Biochemist: The target is the transcriptional activator NphR from Pseudomonadota, possibly just one domain of it: MNEPGFRIRRLSGLGVEIVEADSDRSFARHIHEQFGIGQILQGAQRSASGRGQVQAQAGDLISLNPGEVHDGAPLGGNARRWRMLYFEPERIAQAFADMASDGGPTPSELAYPVLRKRQASHAFAALYRAIAQPGMPAAQLAGEQTLPVLLAHLLEQRPGKPLAAGNGASRAKALIDDDPMAPLTLALLAEQAQLSRFQLVRAFSRLTGLTPHAYLLQRRLLKARQLVAAGLPLAEAAATAGFADQSHMSRHFVRCFGFTPGLYARPGR

The starting design is a 78-residue minibinder: SDAEVQEAIDKTKALIDEIRSLIDGNSDDSQEMKDAKEFFRELGKRYQFYSEQKDPAQLDQVYDDLKTLKEEFKEMFL

This is the structural model for those sequences.
Amino acid sequence: MNEPGFRIRRLSGLGVEIVEADSDRSFARHIHEQFGIGQILQGAQRSASGRGQVQAQAGDLISLNPGEVHDGAPLGGNARRWRMLYFEPERIAQAFADMASDGGPTPSELAYPVLRKRQASHAFAALYRAIAQPGMPAAQLAGEQTLPVLLAHLLEQRPGKPLAAGNGASRAKALIDDDPMAPLTLALLAEQAQLSRFQLVRAFSRLTGLTPHAYLLQRRLLKARQLVAAGLPLAEAAATAGFADQSHMSRHFVRCFGFTPGLYARPGR
Amino acid sequence: SDAEVQEAIDKTKALIDEIRSLIDGNSDDSQEMKDAKEFFRELGKRYQFYSEQKDPAQLDQVYDDLKTLKEEFKEMFL
Repeated sequence: MNEPGFRIRRLSGLGVEIVEADSDRSFARHIHEQFGIGQILQGAQRSASGRGQVQAQAGDLISLNPGEVHDGAPLGGNARRWRMLYFEPERIAQAFADMASDGGPTPSELAYPVLRKRQASHAFAALYRAIAQPGMPAAQLAGEQTLPVLLAHLLEQRPGKPLAAGNGASRAKALIDDDPMAPLTLALLAEQAQLSRFQLVRAFSRLTGLTPHAYLLQRRLLKARQLVAAGLPLAEAAATAGFADQSHMSRHFVRCFGFTPGLYARPGR
Repeated sequence: SDAEVQEAIDKTKALIDEIRSLIDGNSDDSQEMKDAKEFFRELGKRYQFYSEQKDPAQLDQVYDDLKTLKEEFKEMFL
């Protein structure tokens, strides 16, 4: 049996990845590099992120921002079915730039981790169909016109939460983001942040939702995901991304994404 | 599976008990020790919640964080 309940299509020319899922699996706290917009088709889900703890049911839209730590679990003990569009940040940044008014601020984030709004669901369905059939010129034009409509529903201008003062945790995060393959220890990160180790752990967890070590593993996992998508053999991808071996990478991959690196290497035919 | 969940619960509990013993056996009252104790308490709350939810993915993540806490605690205080 293939990876039951998951189907993946990468449309690299469009800067988008499609994931369709039907699963009772819970996902640990993890990140994506892309913007994610999806729809619950059946069942219900709980999730938590920096934008709150929420529940989504059939008909609801869900969203994720790049680098946003989040999780997900079924509600009621039953599987849920959903579909996701993952957009490369550049594509969404271009759409945000096109939506900005003269002299007005450019949007940068999706505001609603869950949105129940009929017009938004219709826009998502239209965009999904357009992206799923990219060889048709009329479908491509419809997709280009629909994305801004969908994004407008998911935007709201709100002041950000006050940032953490002193921000040594941001410095540690930047070091990890700059080179997640470097031999970074908690002691080194704490020294660079000018915090004690457990001060750093707590401040970093407040900033990101993960410990520094867990965040480092996430960045390495995202690197592994890129290498797998690029066609590297799984053992080589694991070694290059800094995992002990293929099994170590695969365990984290499944814990966070719900499917194996093998399925991700060979997306839908 | 129920067996996968129970294994995650049991191994995480064993690690929590081990770390508690290390902390209780140490009289350090520095700010670093207070921060370590607070992080340990936070992980304990996550353990209780995800044990009740029977969520092995989250329990495994709590276990990994506890291992890191144990290693750093030993390096700093032992």

How does it sit?

Structural biologist: Structures and outcomes here are all computed, and no experiment backs them. The binder presents its second and third helices. Its Ala36, Phe39, Leu69 and Met76 gather around target Phe198, while its acidic side chains pair with target Arg197, Arg202, Arg46 and Arg255. The start of helix 3 lies against the target loop carrying Ala28 and Arg29.

Biochemist: What does F73L do in the first step?

Structural biologist: It brings a large predicted loss. Binder Phe73, in helix 3, only grazes target Phe198, yet with leucine no reliable pose emerges. So faint a contact cannot explain that; perhaps the ring supports the binder's own helix packing.

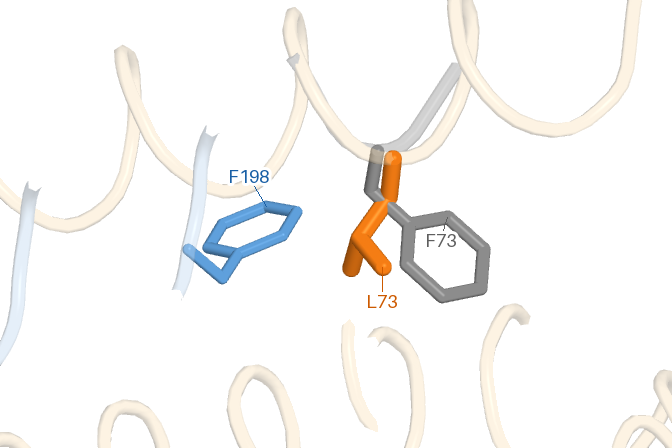
F73L beside target Phe198, with the old side chain gray, the new one orange and the target blue. These views use one predicted model apiece and draw its polar contacts as dashes; the description keeps to bonds found in a majority of the models.

Biochemist: What about E32D, D55V and E72A together?

Structural biologist: Computed binding goes down. In helix 2, Asp32 hydrogen-bonds to target Ser196, where glutamate merely rested. Val55, in a binder loop, trades a salt bridge with target Arg46 for contact with Ser26. Ala72, in helix 3, keeps target Phe198 but loses Leu186 and the Arg197 salt bridge. The missing charge pairs may be responsible, though no single substitution can be blamed.

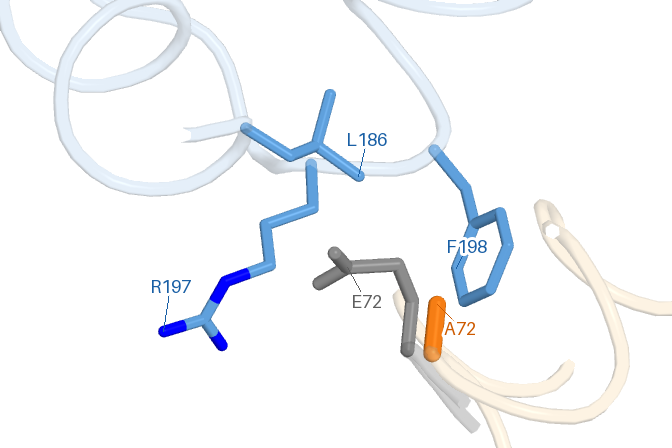
E72A with target Leu186, Arg197 and Phe198.

Biochemist: And Q58T?

Structural biologist: It ranks lower than the starting design. Binder Gln58, early in helix 3, lies against target Ala28 and hydrogen-bonds to Asp71. Threonine only brushes target Phe27 and Ala28, so its short, branched side chain probably suits this loop poorly.

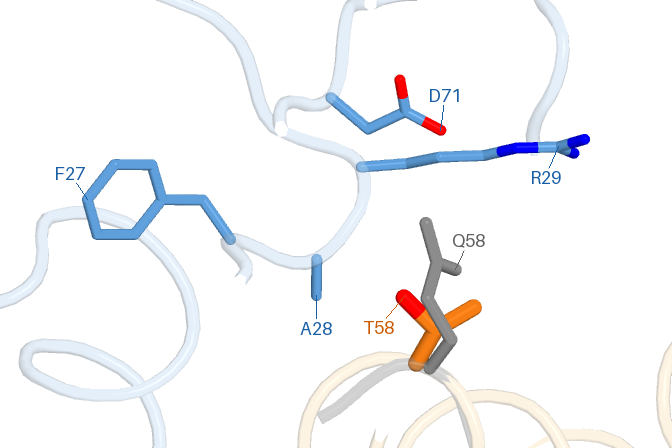
Q58T with target Phe27, Ala28, Arg29 and Asp71.

Biochemist: How does D60W fare?

Structural biologist: It is predicted to strengthen binding and becomes the current lead. Asp60, in binder helix 3, hardly reaches target Arg255, whereas tryptophan lies against it. A broad aromatic ring suits arginine's flat, charged end, which plausibly outweighs the loss of binder Asp64's salt bridge to the same residue.

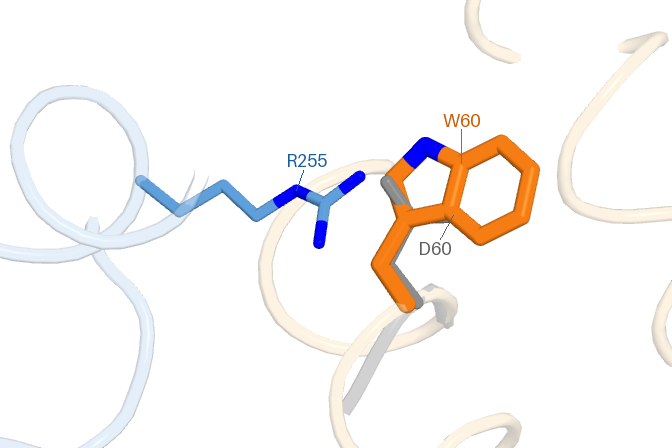
D60W with target Arg255.

Biochemist: With Trp60 in place, what does M76P do?

Structural biologist: That scores below the current lead. Met76, near the end of binder helix 3, covers target Arg197 and Phe198, but proline only skims Arg197. Lost nonpolar contact and a disturbed helix could both contribute, despite a new salt bridge from binder Glu32 to that arginine.

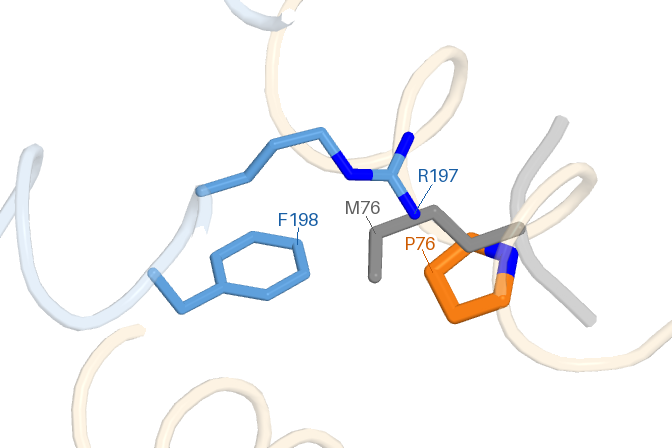
M76P with target Arg197 and Phe198.

Biochemist: What comes of E38N?

Structural biologist: A predicted loss. Glu38, in binder helix 2, rests against target Arg202, while the shorter, neutral asparagine finds no lasting contact. Binder Glu42 also loses its bridge to that arginine, and Asp35 leaves target Phe198. Length and negative charge may both help here.

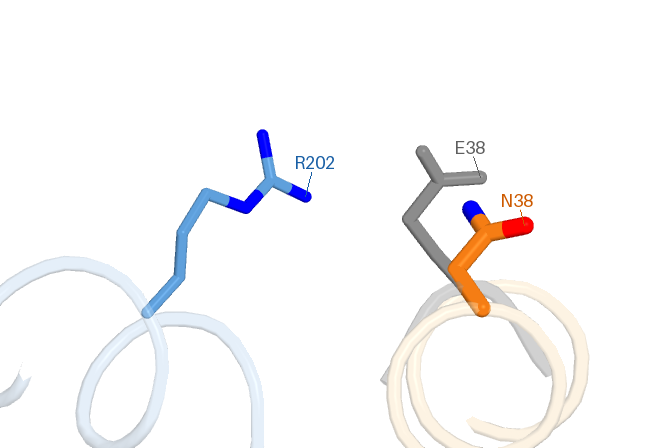
E38N with target Arg202.

Biochemist: Suppose E42D, Q58N and T68F come in together.

Structural biologist: Computed binding goes up, and all three join the current lead. Asp42, in helix 2, gives up the salt bridge to target Arg202. Asn58 exchanges the hydrogen bond to target Asp71 for one to the Phe27 backbone and sits against Ala28. In helix 3, Thr68 scarcely meets target His213, but Phe68 settles against both His213 and Leu186. Burying that ring is an appealing explanation, though the credit belongs to the set.

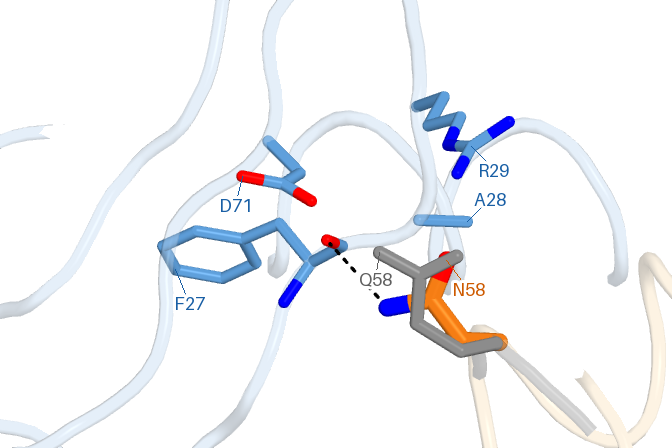
Q58N with target Phe27, Ala28, Arg29 and Asp71.

Biochemist: What happens with D65R?

Structural biologist: It ranks far lower than the current lead. Asp65, midway along binder helix 3, hydrogen-bonds to target Thr211; with arginine, the binder has no dependable pose. A long, positive side chain probably fits badly here, especially near target Arg29.

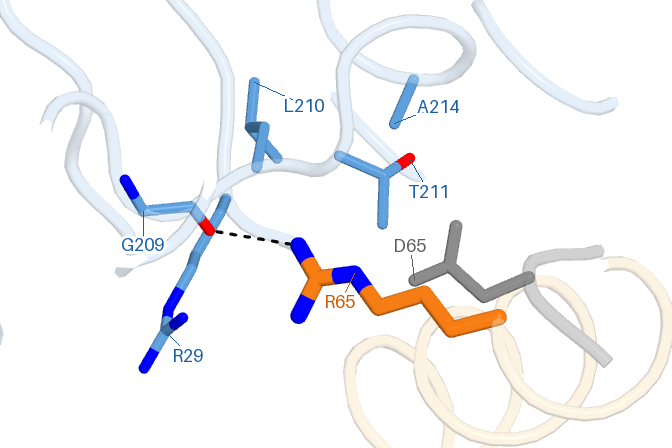
D65R with target Arg29, Leu210, Thr211 and Ala214.

Biochemist: And the conservative substitution E75D?

Structural biologist: It is predicted to weaken binding. Glu75, late in binder helix 3, forms a salt bridge with target Arg197. Aspartate keeps the charge but apparently lacks the reach, and binder Met76 also loses that arginine. New salt bridges from binder Glu32 and Asp64 do not seem to compensate.

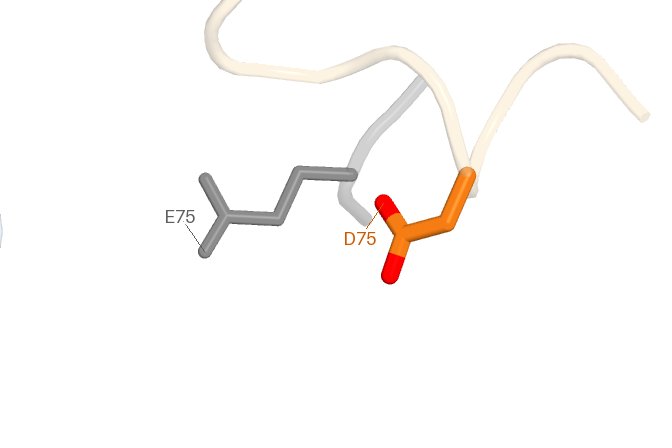
E75D, with the old binder laid onto the new pose and no target residue near enough to draw.

Biochemist: Where does A36S land?

Structural biologist: Below the current lead in the predictions. Alanine and serine at this helix 2 position both touch target Phe198, so the contacts leave the result unexplained. A small, nonpolar helix former may simply suit the spot better.

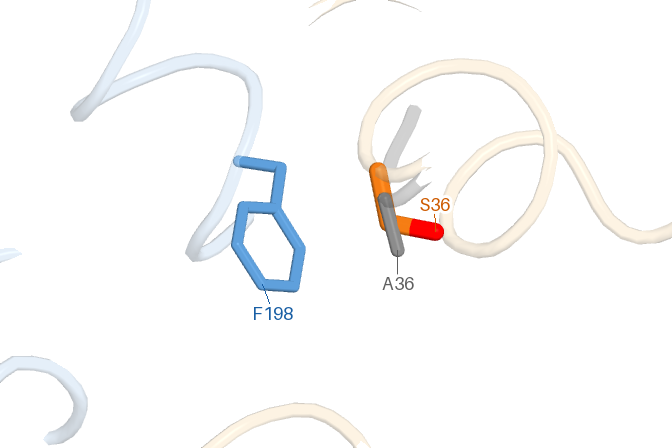
A36S with target Phe198.

Biochemist: What about R46K on the binder?

Structural biologist: Computed binding is essentially unchanged, so the arginine stays. Binder Arg46, in helix 2, sits near the like charge of target Arg29, while lysine makes no persistent contact. Any relief may be offset by shifts elsewhere, such as binder Asn58 leaving target Phe27 and Ala28 for Asp71.

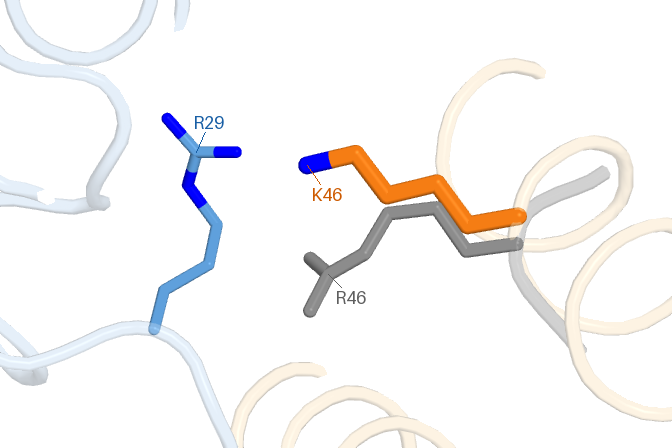
Binder R46K with target Arg29.

Biochemist: How do E32D, A36G and Y50P do as a group?

Structural biologist: They score below the current lead. All lie in helix 2. Asp32 gains a salt bridge and backbone hydrogen bond with target Arg197, but Gly36 almost loses Phe198, and Pro50 drops tyrosine's faint contacts with target Arg29 and Asp71. Glycine and proline both tend to destabilize helices, which may matter, though their effects cannot be separated.

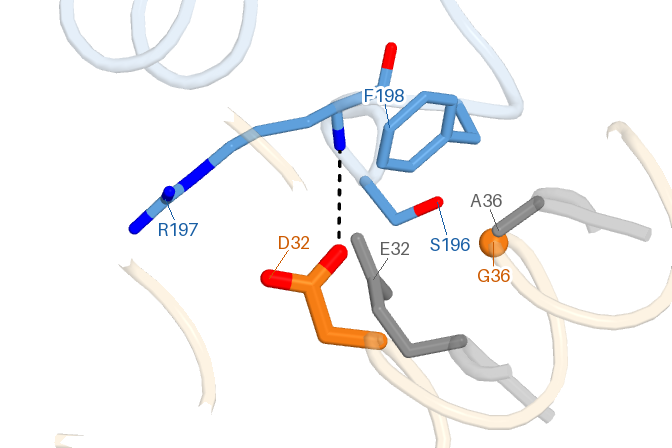
E32D and A36G with target Ser196, Arg197 and Phe198.

Biochemist: What does D64Q give?

Structural biologist: Computed binding drops. Asp64, in binder helix 3, is only marginally in contact with target His252 and Arg255, and glutamine is just as loose against His213, Leu217 and His252. That explains little, although a negative charge near Arg255 could help even without a steady bridge.

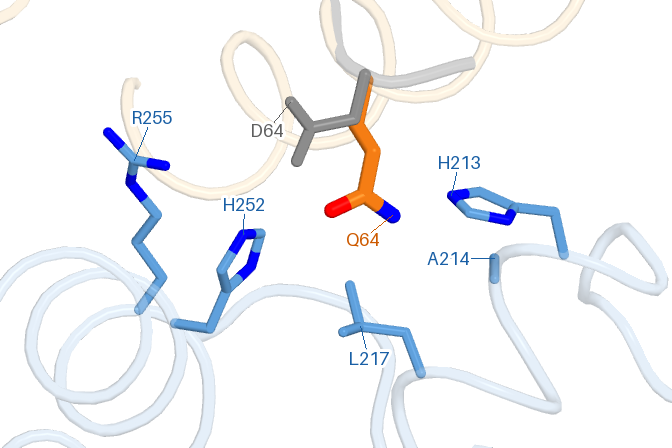
D64Q with target His213, Leu217, His252 and Arg255.

Biochemist: And E72S alone?

Structural biologist: It ranks lower than the current lead. Like alanine earlier, serine at binder position 72 retains target Phe198 but loses Leu186 and the Arg197 salt bridge. This isolated substitution suggests that glutamate serves twice, packing with its stem and pairing with its charge.

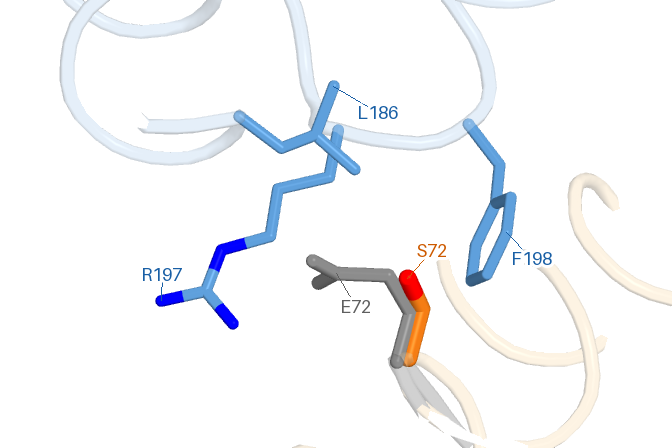
E72S with target Leu186, Arg197 and Phe198.

Biochemist: What does P56D do?

Structural biologist: It brings a predicted gain and is kept. Neither residue, at the start of binder helix 3, holds a steady target contact. Elsewhere, binder Asp65 regains packing against target Thr211, and Asn58 loses its bond to the Phe27 backbone. The cause is unclear; aspartate might favor the helix's first turn or complement the arginine-rich target.

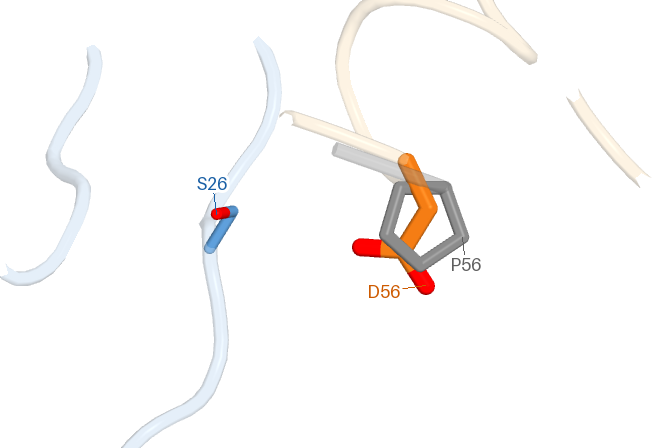
P56D with target Ser26.

Biochemist: Which design comes out best overall?

Structural biologist: The one carrying E42D, P56D, Q58N, D60W and T68F, which ranks far higher than the start and has a confidently predicted interface: SDAEVQEAIDKTKALIDEIRSLIDGNSDDSQEMKDAKEFFRDLGKRYQFYSEQKDDANLWQVYDDLKFLKEEFKEMFL

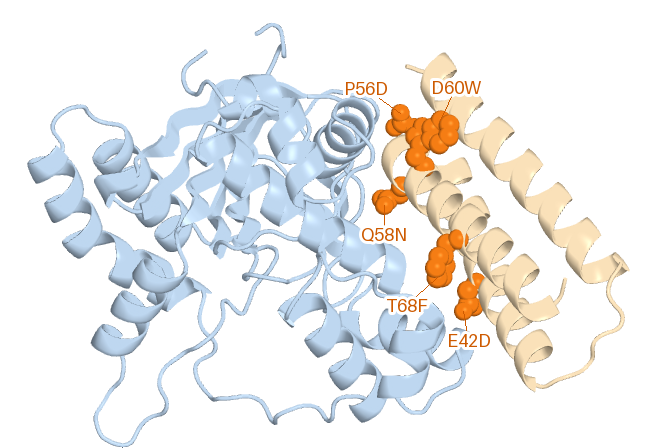
The whole final complex, with the target pale blue, the binder pale orange and the side chains that differ from the start as orange spheres.

Biochemist: So what does this target want from a binder?

Structural biologist: The predictions favor nonpolar cover for target Phe198, from binder Ala36, Phe39, Leu69 and Met76, with Phe73 retained nearby. Around that patch they favor long acidic side chains: binder Glu72 and Glu75 for target Arg197, and Glu38 beside Arg202. Binder Asp65 suits target Thr211, and position 64 does better as aspartate than glutamine.

They also favor tryptophan at binder position 60 against target Arg255 and aspartate at 56. Binder Phe68, against target Leu186 and His213, and Asn58, whose amide finally bonds to the target's Arg29 backbone and Asp71, belong to the best design, though neither is tested alone.

The predictions argue against shortening those glutamates, placing arginine at binder position 65, threonine at 58 or serine at 36, and putting proline or glycine within the helices that face target Phe198.